# Side-chain changes in an antibody Fv against the exonuclease VII small subunit

A helical surface crowded with charges poses a chemical problem: a binder must replace the water around those groups with suitable partners while reaching the scattered hydrophobic side chains between them. The target here was the exodeoxyribonuclease 7 small subunit from a Syntrophomonadaceae bacterium. All structures and outcomes came from comparing computed predictions, and none was measured.

Target: MSFEKDYNRLQEIVKKLEEGDLPLQTSLELFEEGIGLFRRCQEELSKAEGKISQLIKSVDQGWEPVPLDLTGGRERD

Starting Fv: VH: EVQLQQSGAELVKPGASVKLSCTASGFDFDYYLYHWVKQRPEQGLEWIGRIFPIVGVERYDPKFQGKATITADTSSNSAYLQVSSLTSEDTAVYYCARYDLLDQIMDYWGQGTSVTVSS VL: DIQMTQTTSSLSASLGDRVTISCRASQDISNYLNWYQQKPDGTVKLLIYYTSKLHSGVPSRFSGSGSGTDYSLTISNLEQEDVATYFCQQVYDSPFTFGGGTKLEIK

In silico complex, binder last:
């Protein structure tokens, strides 16, 4: 749902795994959760990349220089 | 507030199946596992199994393999337990509980659902 | 499977008493042991986790101890609301088995 919540949860999982001394089954379950969260974060980034690309394309297509007019025209963004 | 609301009591016939629900509120459903526990009348607690909704993986006590089916639906914040081929030994109260994997605790339990199998 | 044993199935005590409930695992569970209270109405609450850590909102008269295969729950200054059945649970390895329970009554 929220990328920030998923990312923070993933960081907590990594920290817990680094501390060590967990039962093997718990370590495997944390790893499984981490993989699931990682995939969800990747999906959110892919959606954001697509929206950013569309936005950049709109800005590039919306930019139109106005020819200078010696009678006092000005360039337009 | 954290809540797990379980579905209402069931009176069912031998050989049928029943599907119990456990609906979460007051927390992020995806960051927990959901465990199911059986308690027969005047008996102790039996761990049935659990589901990990974000991963989509369930695990069972071997003695409930084929008897119990645990599922989840993230869109409704709900976990489910289906018990099949009901017999008198399946007459029990069934609890759901959320499981916090970081601390390894079943910290909040539902109110329980009574299932009575009558001939 | 790890078997959890609570040899005392029923315990009777007076208000203000100190009681101890024992729990034994069939193998070393490295302190991955939780305690639960089940009230007569069926309500279940976590009391203690990881052998000795007190869950939020639980009165400090509850405490846990142990290691390896032997664990205990202690209730100091027993109160009427402590009438319940107490279960231990190991969370070391699946299936996460429970002890048989110890029913505490006030005499």
């Amino acid at each position: 749902m929220s990328f920030e919540k998923d990312y923070n949860r993933l960081q907590e999982i990594v920290k817990k795994l680094e501390e060590g001394d967990l039962p093997l089954q718990t370590s495997l379950e944390l790893f499984e959760e981490g993989i699931g969260l990682f995939r969800r974060c990747q999906e959110e980034l892919s959606k954001a990349e697509g929206k950013i690309s569309q936005l950049i394309k709109s800005v590039d297509q919306g930019w139109e220089p106005v020819p200078l007019d010696l009678t006092g025209g000005r360039e337009r963004d | 507030e954290v809540q797990l609301q379980q579905s209402g009591a069931e009176l069912v016939k031998p050989g049928a199946s029943v599907k119990l629900s456990c609906t979460a509120s007051g927390f992020d459903f995806d960051y927990y596992l959901y465990h199911w526990v059986k308690q027969r009348p005047e008996q102790g607690l039996e761990w049935i199994g659990r589901i990990f909704p974000i991963v989509g993986v369930e695990r069972y006590d071997p003695k409930f393999q084929g008897k119990a089916t645990i599922t989840a639906d993230t869109s409704s914040n709900s976990a489910y337990l289906q018990v099949s081929s009901l017999t008198s030994e399946d007459t029990a109260v069934y609890y759901c509980a959320r499981y916090d994997l970081l601390d390894q605790i079943m910290d909040y339990w539902g109110q329980g659902t009574s299932v009575t199998v009558s001939s | 499977d790890i078997q959890m044993t609570q040899t005392t199935s029923s315990l009777s005590a007076s208000l203000g008493d100190r009681v101890t409930i024992s729990c034994r695992a069939s193998q070393d569970i490295s302190n991955y042991l939780n305690w639960y209270q089940q009230k007569p109405d069926g309500t279940v609450k976590l009391l203690i986790y990881y052998t000795s850590k007190l869950h939020s909102g639980v009165p400090s008269r509850f405490s846990g101890s142990g290691s390896g295969t032997d664990y205990s729950l202690t209730i100091s200054n027993l109160e009427q609301e402590d009438v319940a059945t107490y279960f231990c649970q190991q969370v070391y390895d699946s299936p996460f088995t429970f002890g048989g329970g110890t029913k505490l009554e006030i005499k």

Numbering is sequential along each chain. Antibody residues are marked VH or VL, and unmarked residues belong to the target. Each variant was built on and compared with the template, the best design up to that point.

## The first heavy-chain loop and its neighbours

VH Y31H/F52W with VL S94D ranked far lower than the starting design. VH Tyr31 had engaged Lys5, Asp6 and Arg9, VH Phe52 had rested against Glu33, and the VL Ser94 backbone had bonded to Gln25. The variant could not be placed reliably, leaving the cause unknown.

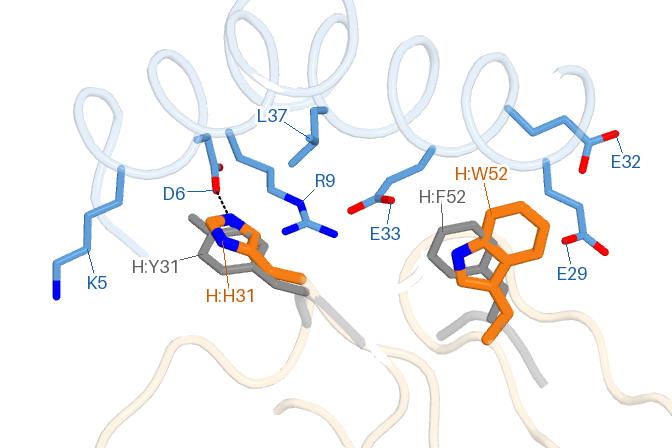
VH Y31H/F52W near Lys5, Asp6, Arg9 and Glu33, with old side chains gray, new ones orange and target residues blue. Only one of the repeated predictions is pictured each time, with dashes for its possible hydrogen bonds; the text goes by what most predictions agree on, which may be fewer bonds.

VH Y31H with VL D93S ranked lower. Histidine kept most of the tyrosine's contacts but lost its hydrogen bonds to the backbone of Lys5 and Asp6, perhaps through shorter reach. VL position 93 only grazed Gln25 either way, and new salt bridges elsewhere did not compensate.

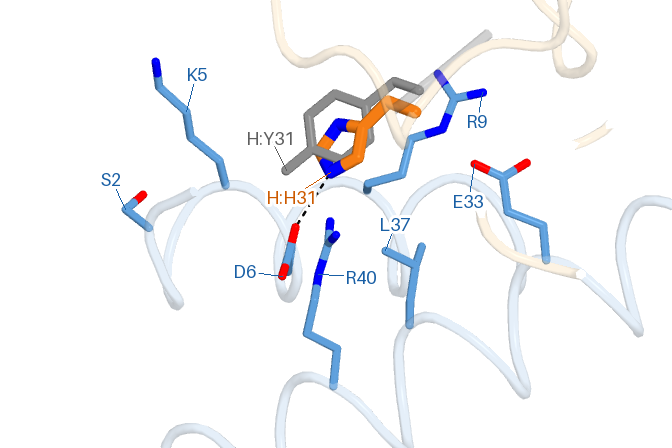
VH Y31H beside Lys5, Asp6 and Arg9.

## The Pro23 loop and the flanking helices

By the model, VL Y92W/F96Y was more likely to bind, and it became the template. VL Trp92 lay against Pro23 as the tyrosine had, while VL Tyr96 brushed Glu29 as well as Gln25. A broader ring may have suited the proline, but neither change was tested alone.

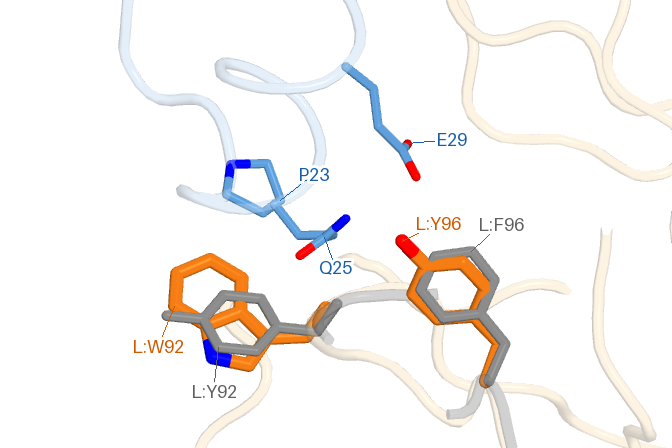
VL Y92W/F96Y beside Pro23, Gln25 and Glu29.

VH D30W/Q104I ranked worse. VH Trp30 still touched Arg40 but gave up the aspartate's salt bridge and its contact with Met1. VH Ile104 stayed against Pro23 and Thr26 without the glutamine's hydrogen bond to Thr26. Losing these polar pairings plausibly contributed.

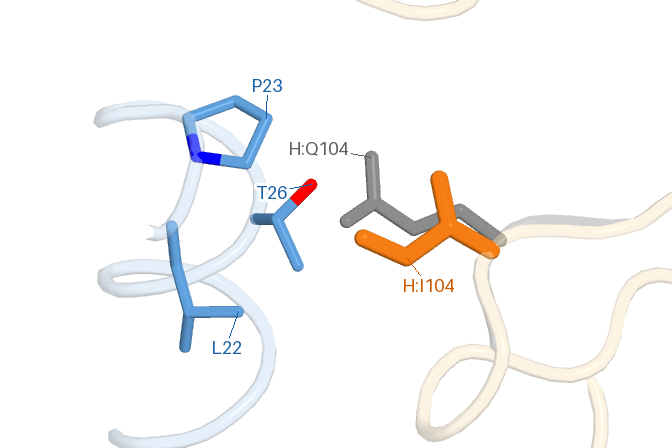
VH Q104I beside Leu22, Pro23 and Thr26.

A much lower rank followed VH Y31R/L102R with VL Y32M, and no dependable pose emerged. VH Tyr31 and VH Leu102 had both lain against Arg9, so arginines there may have been repelled. VL Tyr32 had bonded to the Asp21 backbone through a hydroxyl that methionine lacks.

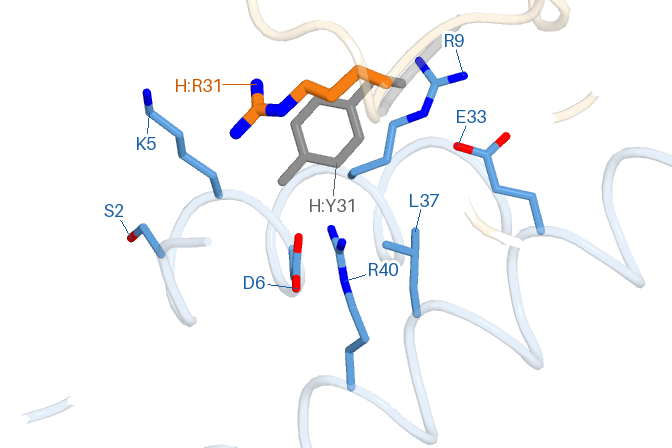
VH Y31R laid onto the earlier design's pose, near Lys5, Asp6 and Arg9.

VH D30W/F52I/Q104I ranked higher and was carried forward. It differed from the unfavourable VH D30W/Q104I variant only by VH F52I, which therefore accounted for the reversal. The phenylalanine had contacted Glu29 and Glu33, whereas isoleucine contacted Glu29 and Glu32, and VH Leu33 and VH Arg50 now packed against Glu29. The smaller side chain may have let this acidic helix sit closer.

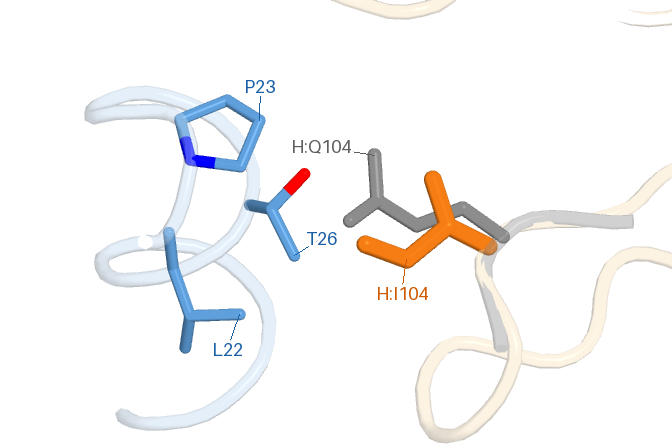
VH Q104I with Leu22, Pro23 and Thr26.

## The rim of the interface

VH Y32F with VL N31S/K53R left the ranking essentially unchanged. None of these positions touched the target consistently, before or after.

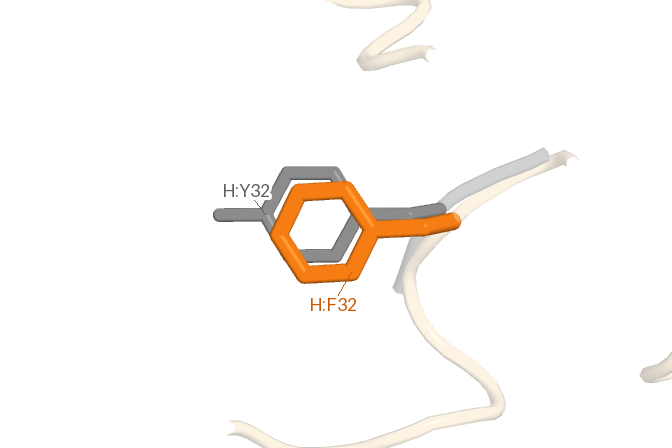
VH Y32F, with no target residue close enough to draw.

Without the VL position 53 change, VH Y32F with VL N31S also ranked level with the template. The lost hydroxyl and amide had no steady partners on the target.

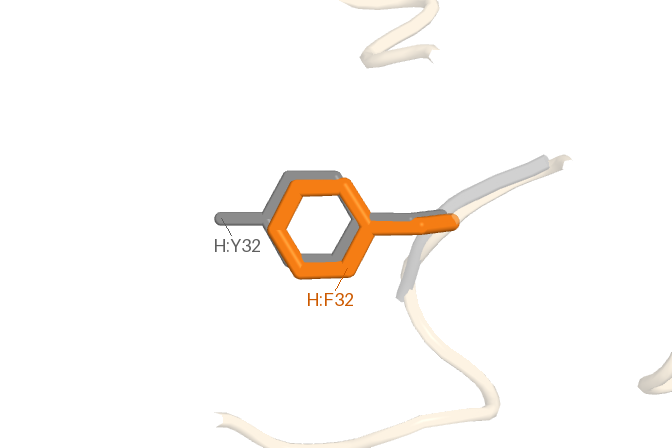
VH Y32F, with no target residue in range.

## The Arg9, Asp21 and Glu29 regions

The model judged VH Y31K/L101V less likely to bind. VH Lys31 retained only its backbone bond to Arg9, losing the ring's packing on Lys5, Asp6, Arg9 and Leu37 and the other hydrogen bonds. The shorter VH Val101 reached Leu30 but no longer Glu29. Extra packing by VH Trp30 did not make up the difference.

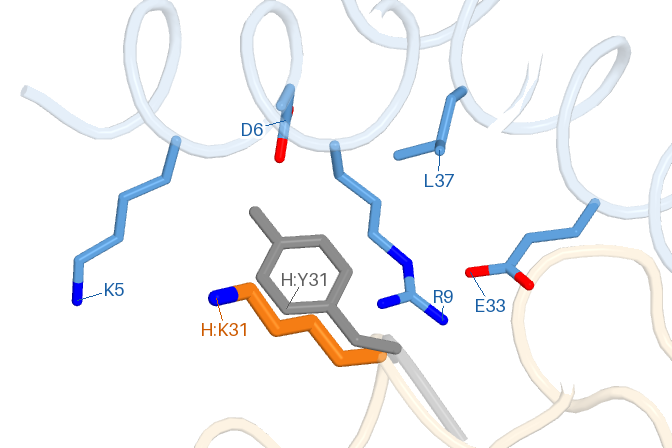
VH Y31K near Lys5, Asp6, Arg9 and Leu37.

VL Y32F/Y96H ranked about the same as the template. VL Phe32 still covered Pro23 but could not bond to the Asp21 backbone, and VL His96 lost the hydrogen bond that the tyrosine now made with Glu29. Both bonds appeared dispensable, perhaps because water could replace them.

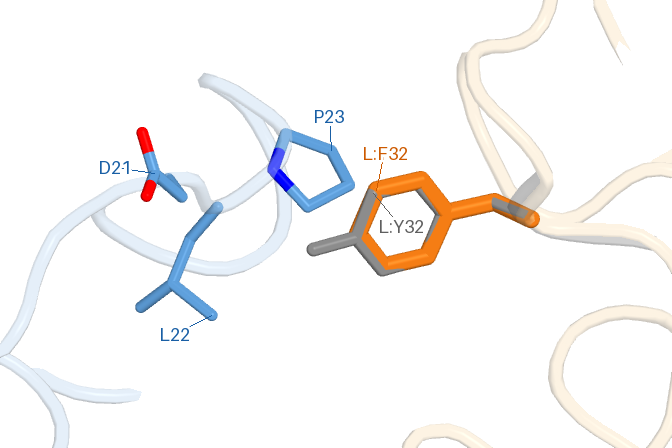
VL Y32F beside Asp21, Leu22 and Pro23.

VH Y31L/D100R/L102W ranked far worse, and its placement was uncertain. It removed the VH Tyr31 hydroxyl, reversed the charge of VH Asp100, which had paired with Arg9, and enlarged the side chain facing Ile13. Any of these could have mattered.

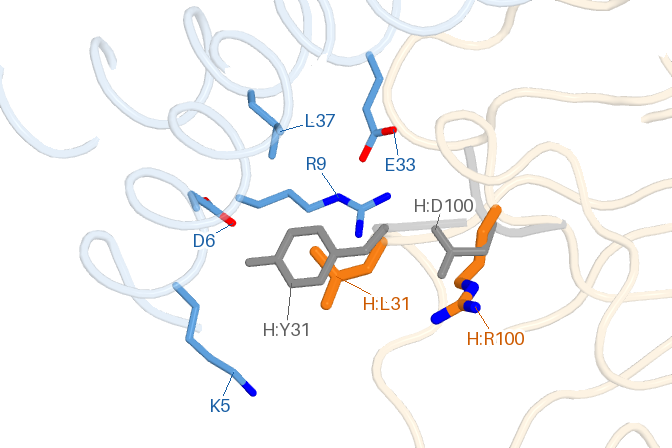
VH Y31L/D100R laid onto the earlier design's pose, near Lys5, Asp6 and Arg9.

VH V55A with VL Y96M made little difference to the rank. Alanine still reached Glu32, and methionine dropped the bond to Glu29, again suggesting that the VL Tyr96 hydroxyl was optional.

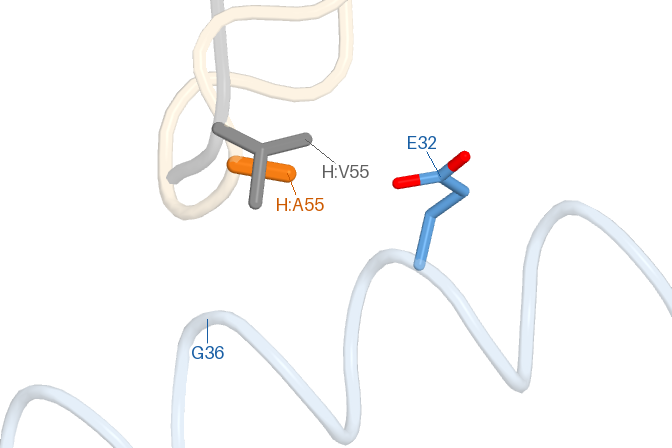
VH V55A beside Glu32 and Gly36.

The rank fell steeply for VH R50K with VL Y32T/D93Q. VH Lys50 kept the salt bridge to Glu29 but not the arginine's packing, and VH Leu33 and VL Tyr96 also lost hold of Glu29. VL Thr32 lost the Asp21 bond and scarcely reached Pro23, while VL position 93 remained marginal. Since phenylalanine had been tolerated at VL position 32, the missing ring was a likelier cost than the missing bond.

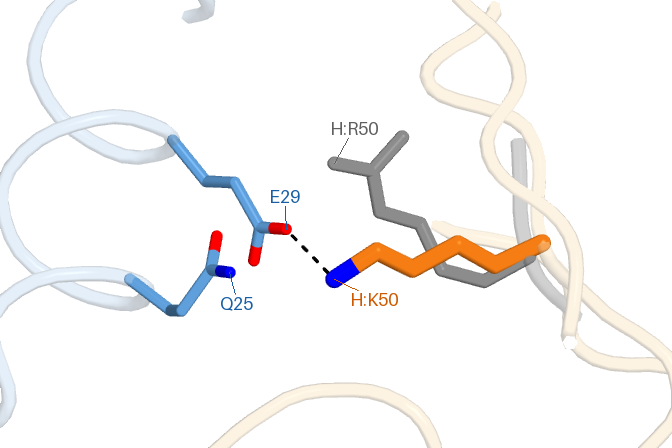
VH R50K near Gln25 and Glu29.

## The helix from Lys5 to Lys16 and surrounding contacts

VH W30F/Y31F/L102R ranked far lower. VH Phe30 touched Met1 as well as Arg40, and VH Phe31 kept much of the tyrosine's packing but lost the bonds to Lys5 and Asp6. VH Arg102 paired with Glu12, yet gave up packing on Ile13 and Lys16 and put positive charge beside Arg9. The salt bridges from VH Asp28 to Lys5 and VH Asp100 to Arg9 also disappeared.

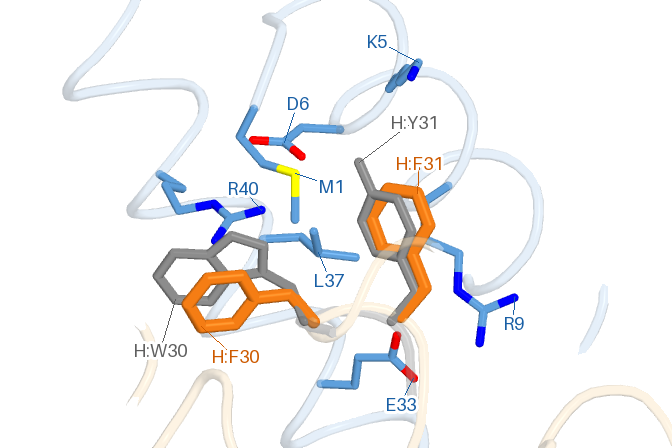
VH W30F/Y31F near Met1, Lys5, Asp6, Arg9 and Arg40.

VH Y31R/V57T/Y99E was less likely to bind, by the model. VH Arg31 traded the ring's contacts for a salt bridge to Glu12, and VH Thr57 gained a hydrogen bond to Glu32. However, VH Arg31 approached Arg9 and VH Glu99 approached Glu29, and these like-charge pairs may have compounded the loss of the tyrosine.

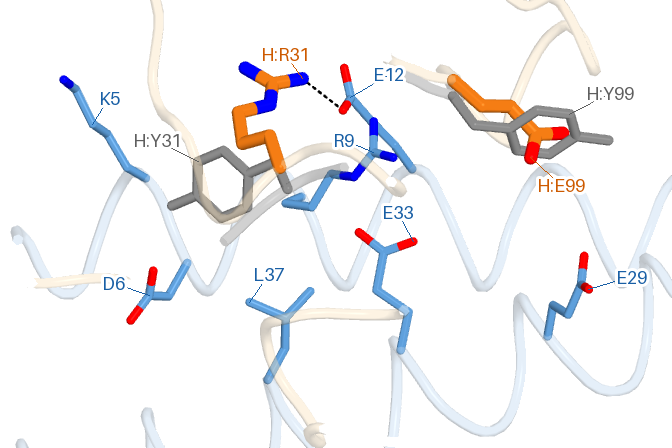
VH Y31R/Y99E near Arg9, Glu12 and Glu29.

VH L33I/L102F ranked neither clearly higher nor lower. VH Ile33 preserved the contact with Glu29. VH Phe102 exchanged packing on Lys16 for Leu30, still covering Ile13 and keeping its backbone bond to Lys16. The VH Asp100 salt bridge to Arg9 was lost without evident penalty.

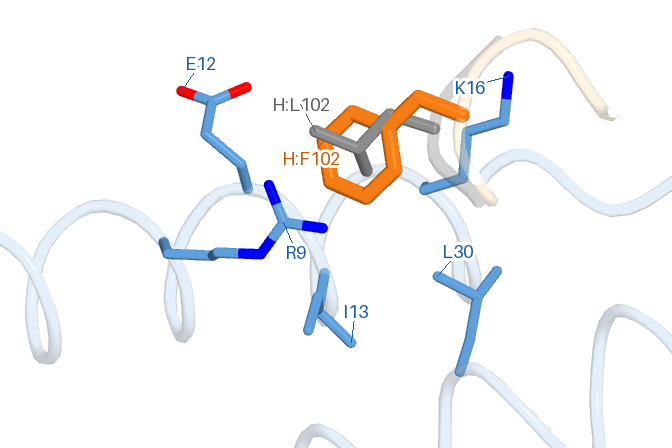
VH L102F among Arg9, Glu12, Ile13, Lys16 and Leu30.

VH W30D/L102M with VL W92D ranked better and became the template. VH Asp30 restored the salt bridge to Arg40. VH Met102 kept the leucine's contacts with Glu12, Ile13 and Lys16 but left Arg9, which also lost its pairing with VH Asp100. VL Asp92 only skimmed Pro23 and Gln25, so a ring there was not essential. The restored charge pair was a plausible source of the gain, although it was not isolated.

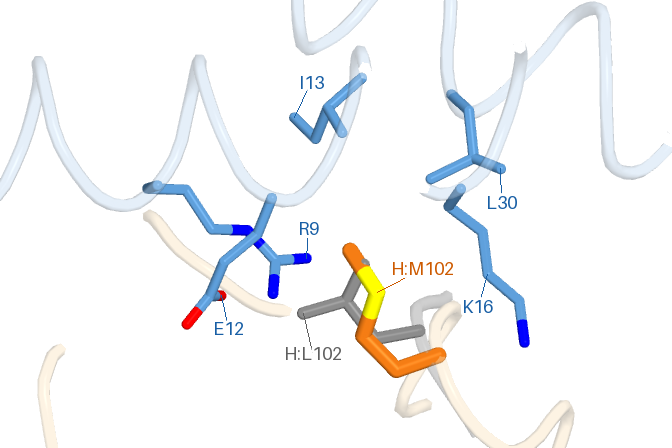
VH L102M among Arg9, Glu12, Ile13, Lys16 and Leu30.

## The complete interface

This last template was the best design overall and ranked far above the start, with a confidently predicted interface. It carried VH F52I/L102M/Q104I and VL Y92D/F96Y.

Final Fv: VH: EVQLQQSGAELVKPGASVKLSCTASGFDFDYYLYHWVKQRPEQGLEWIGRIIPIVGVERYDPKFQGKATITADTSSNSAYLQVSSLTSEDTAVYYCARYDLMDIIMDYWGQGTSVTVSS VL: DIQMTQTTSSLSASLGDRVTISCRASQDISNYLNWYQQKPDGTVKLLIYYTSKLHSGVPSRFSGSGSGTDYSLTISNLEQEDVATYFCQQVDDSPYTFGGGTKLEIK

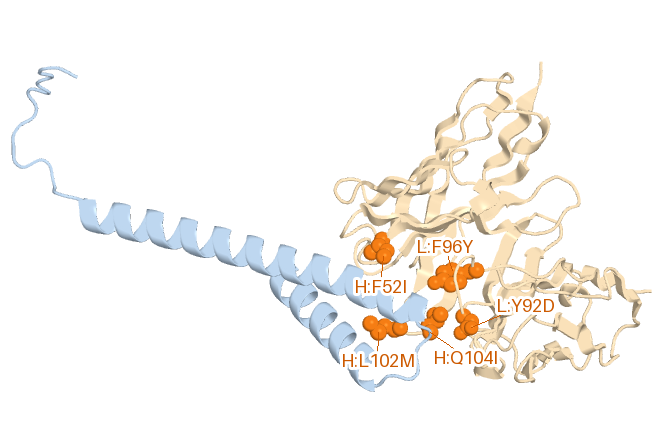
The final complex, with the target pale blue, the binder pale orange and side chains that differ from the start as orange spheres.

The predictions favoured tyrosine at VH position 31, where it packed against Lys5, Arg9 and Leu37 and bonded to Asp6 and the helix backbone. Every variant replacing it ranked lower, although each carried other changes. Around it, the best design paired VH Asp28 with Lys5 and VH Asp30 with Arg40.

On the acidic helix, isoleucine was preferred to phenylalanine at VH position 52, the one gain traced to a single change. VH Arg50 and VH Leu101 were best retained against Glu29 and Leu30. Ile13 accepted leucine, phenylalanine or methionine at VH position 102, and Pro23 appeared to need a ring at VL position 32, with or without a hydroxyl. VH position 55 and VL position 96 were more permissive.

The predictions argued against positive charge beside Arg9, an added carboxylate beside Glu29, and giving up close packing merely to gain a salt bridge.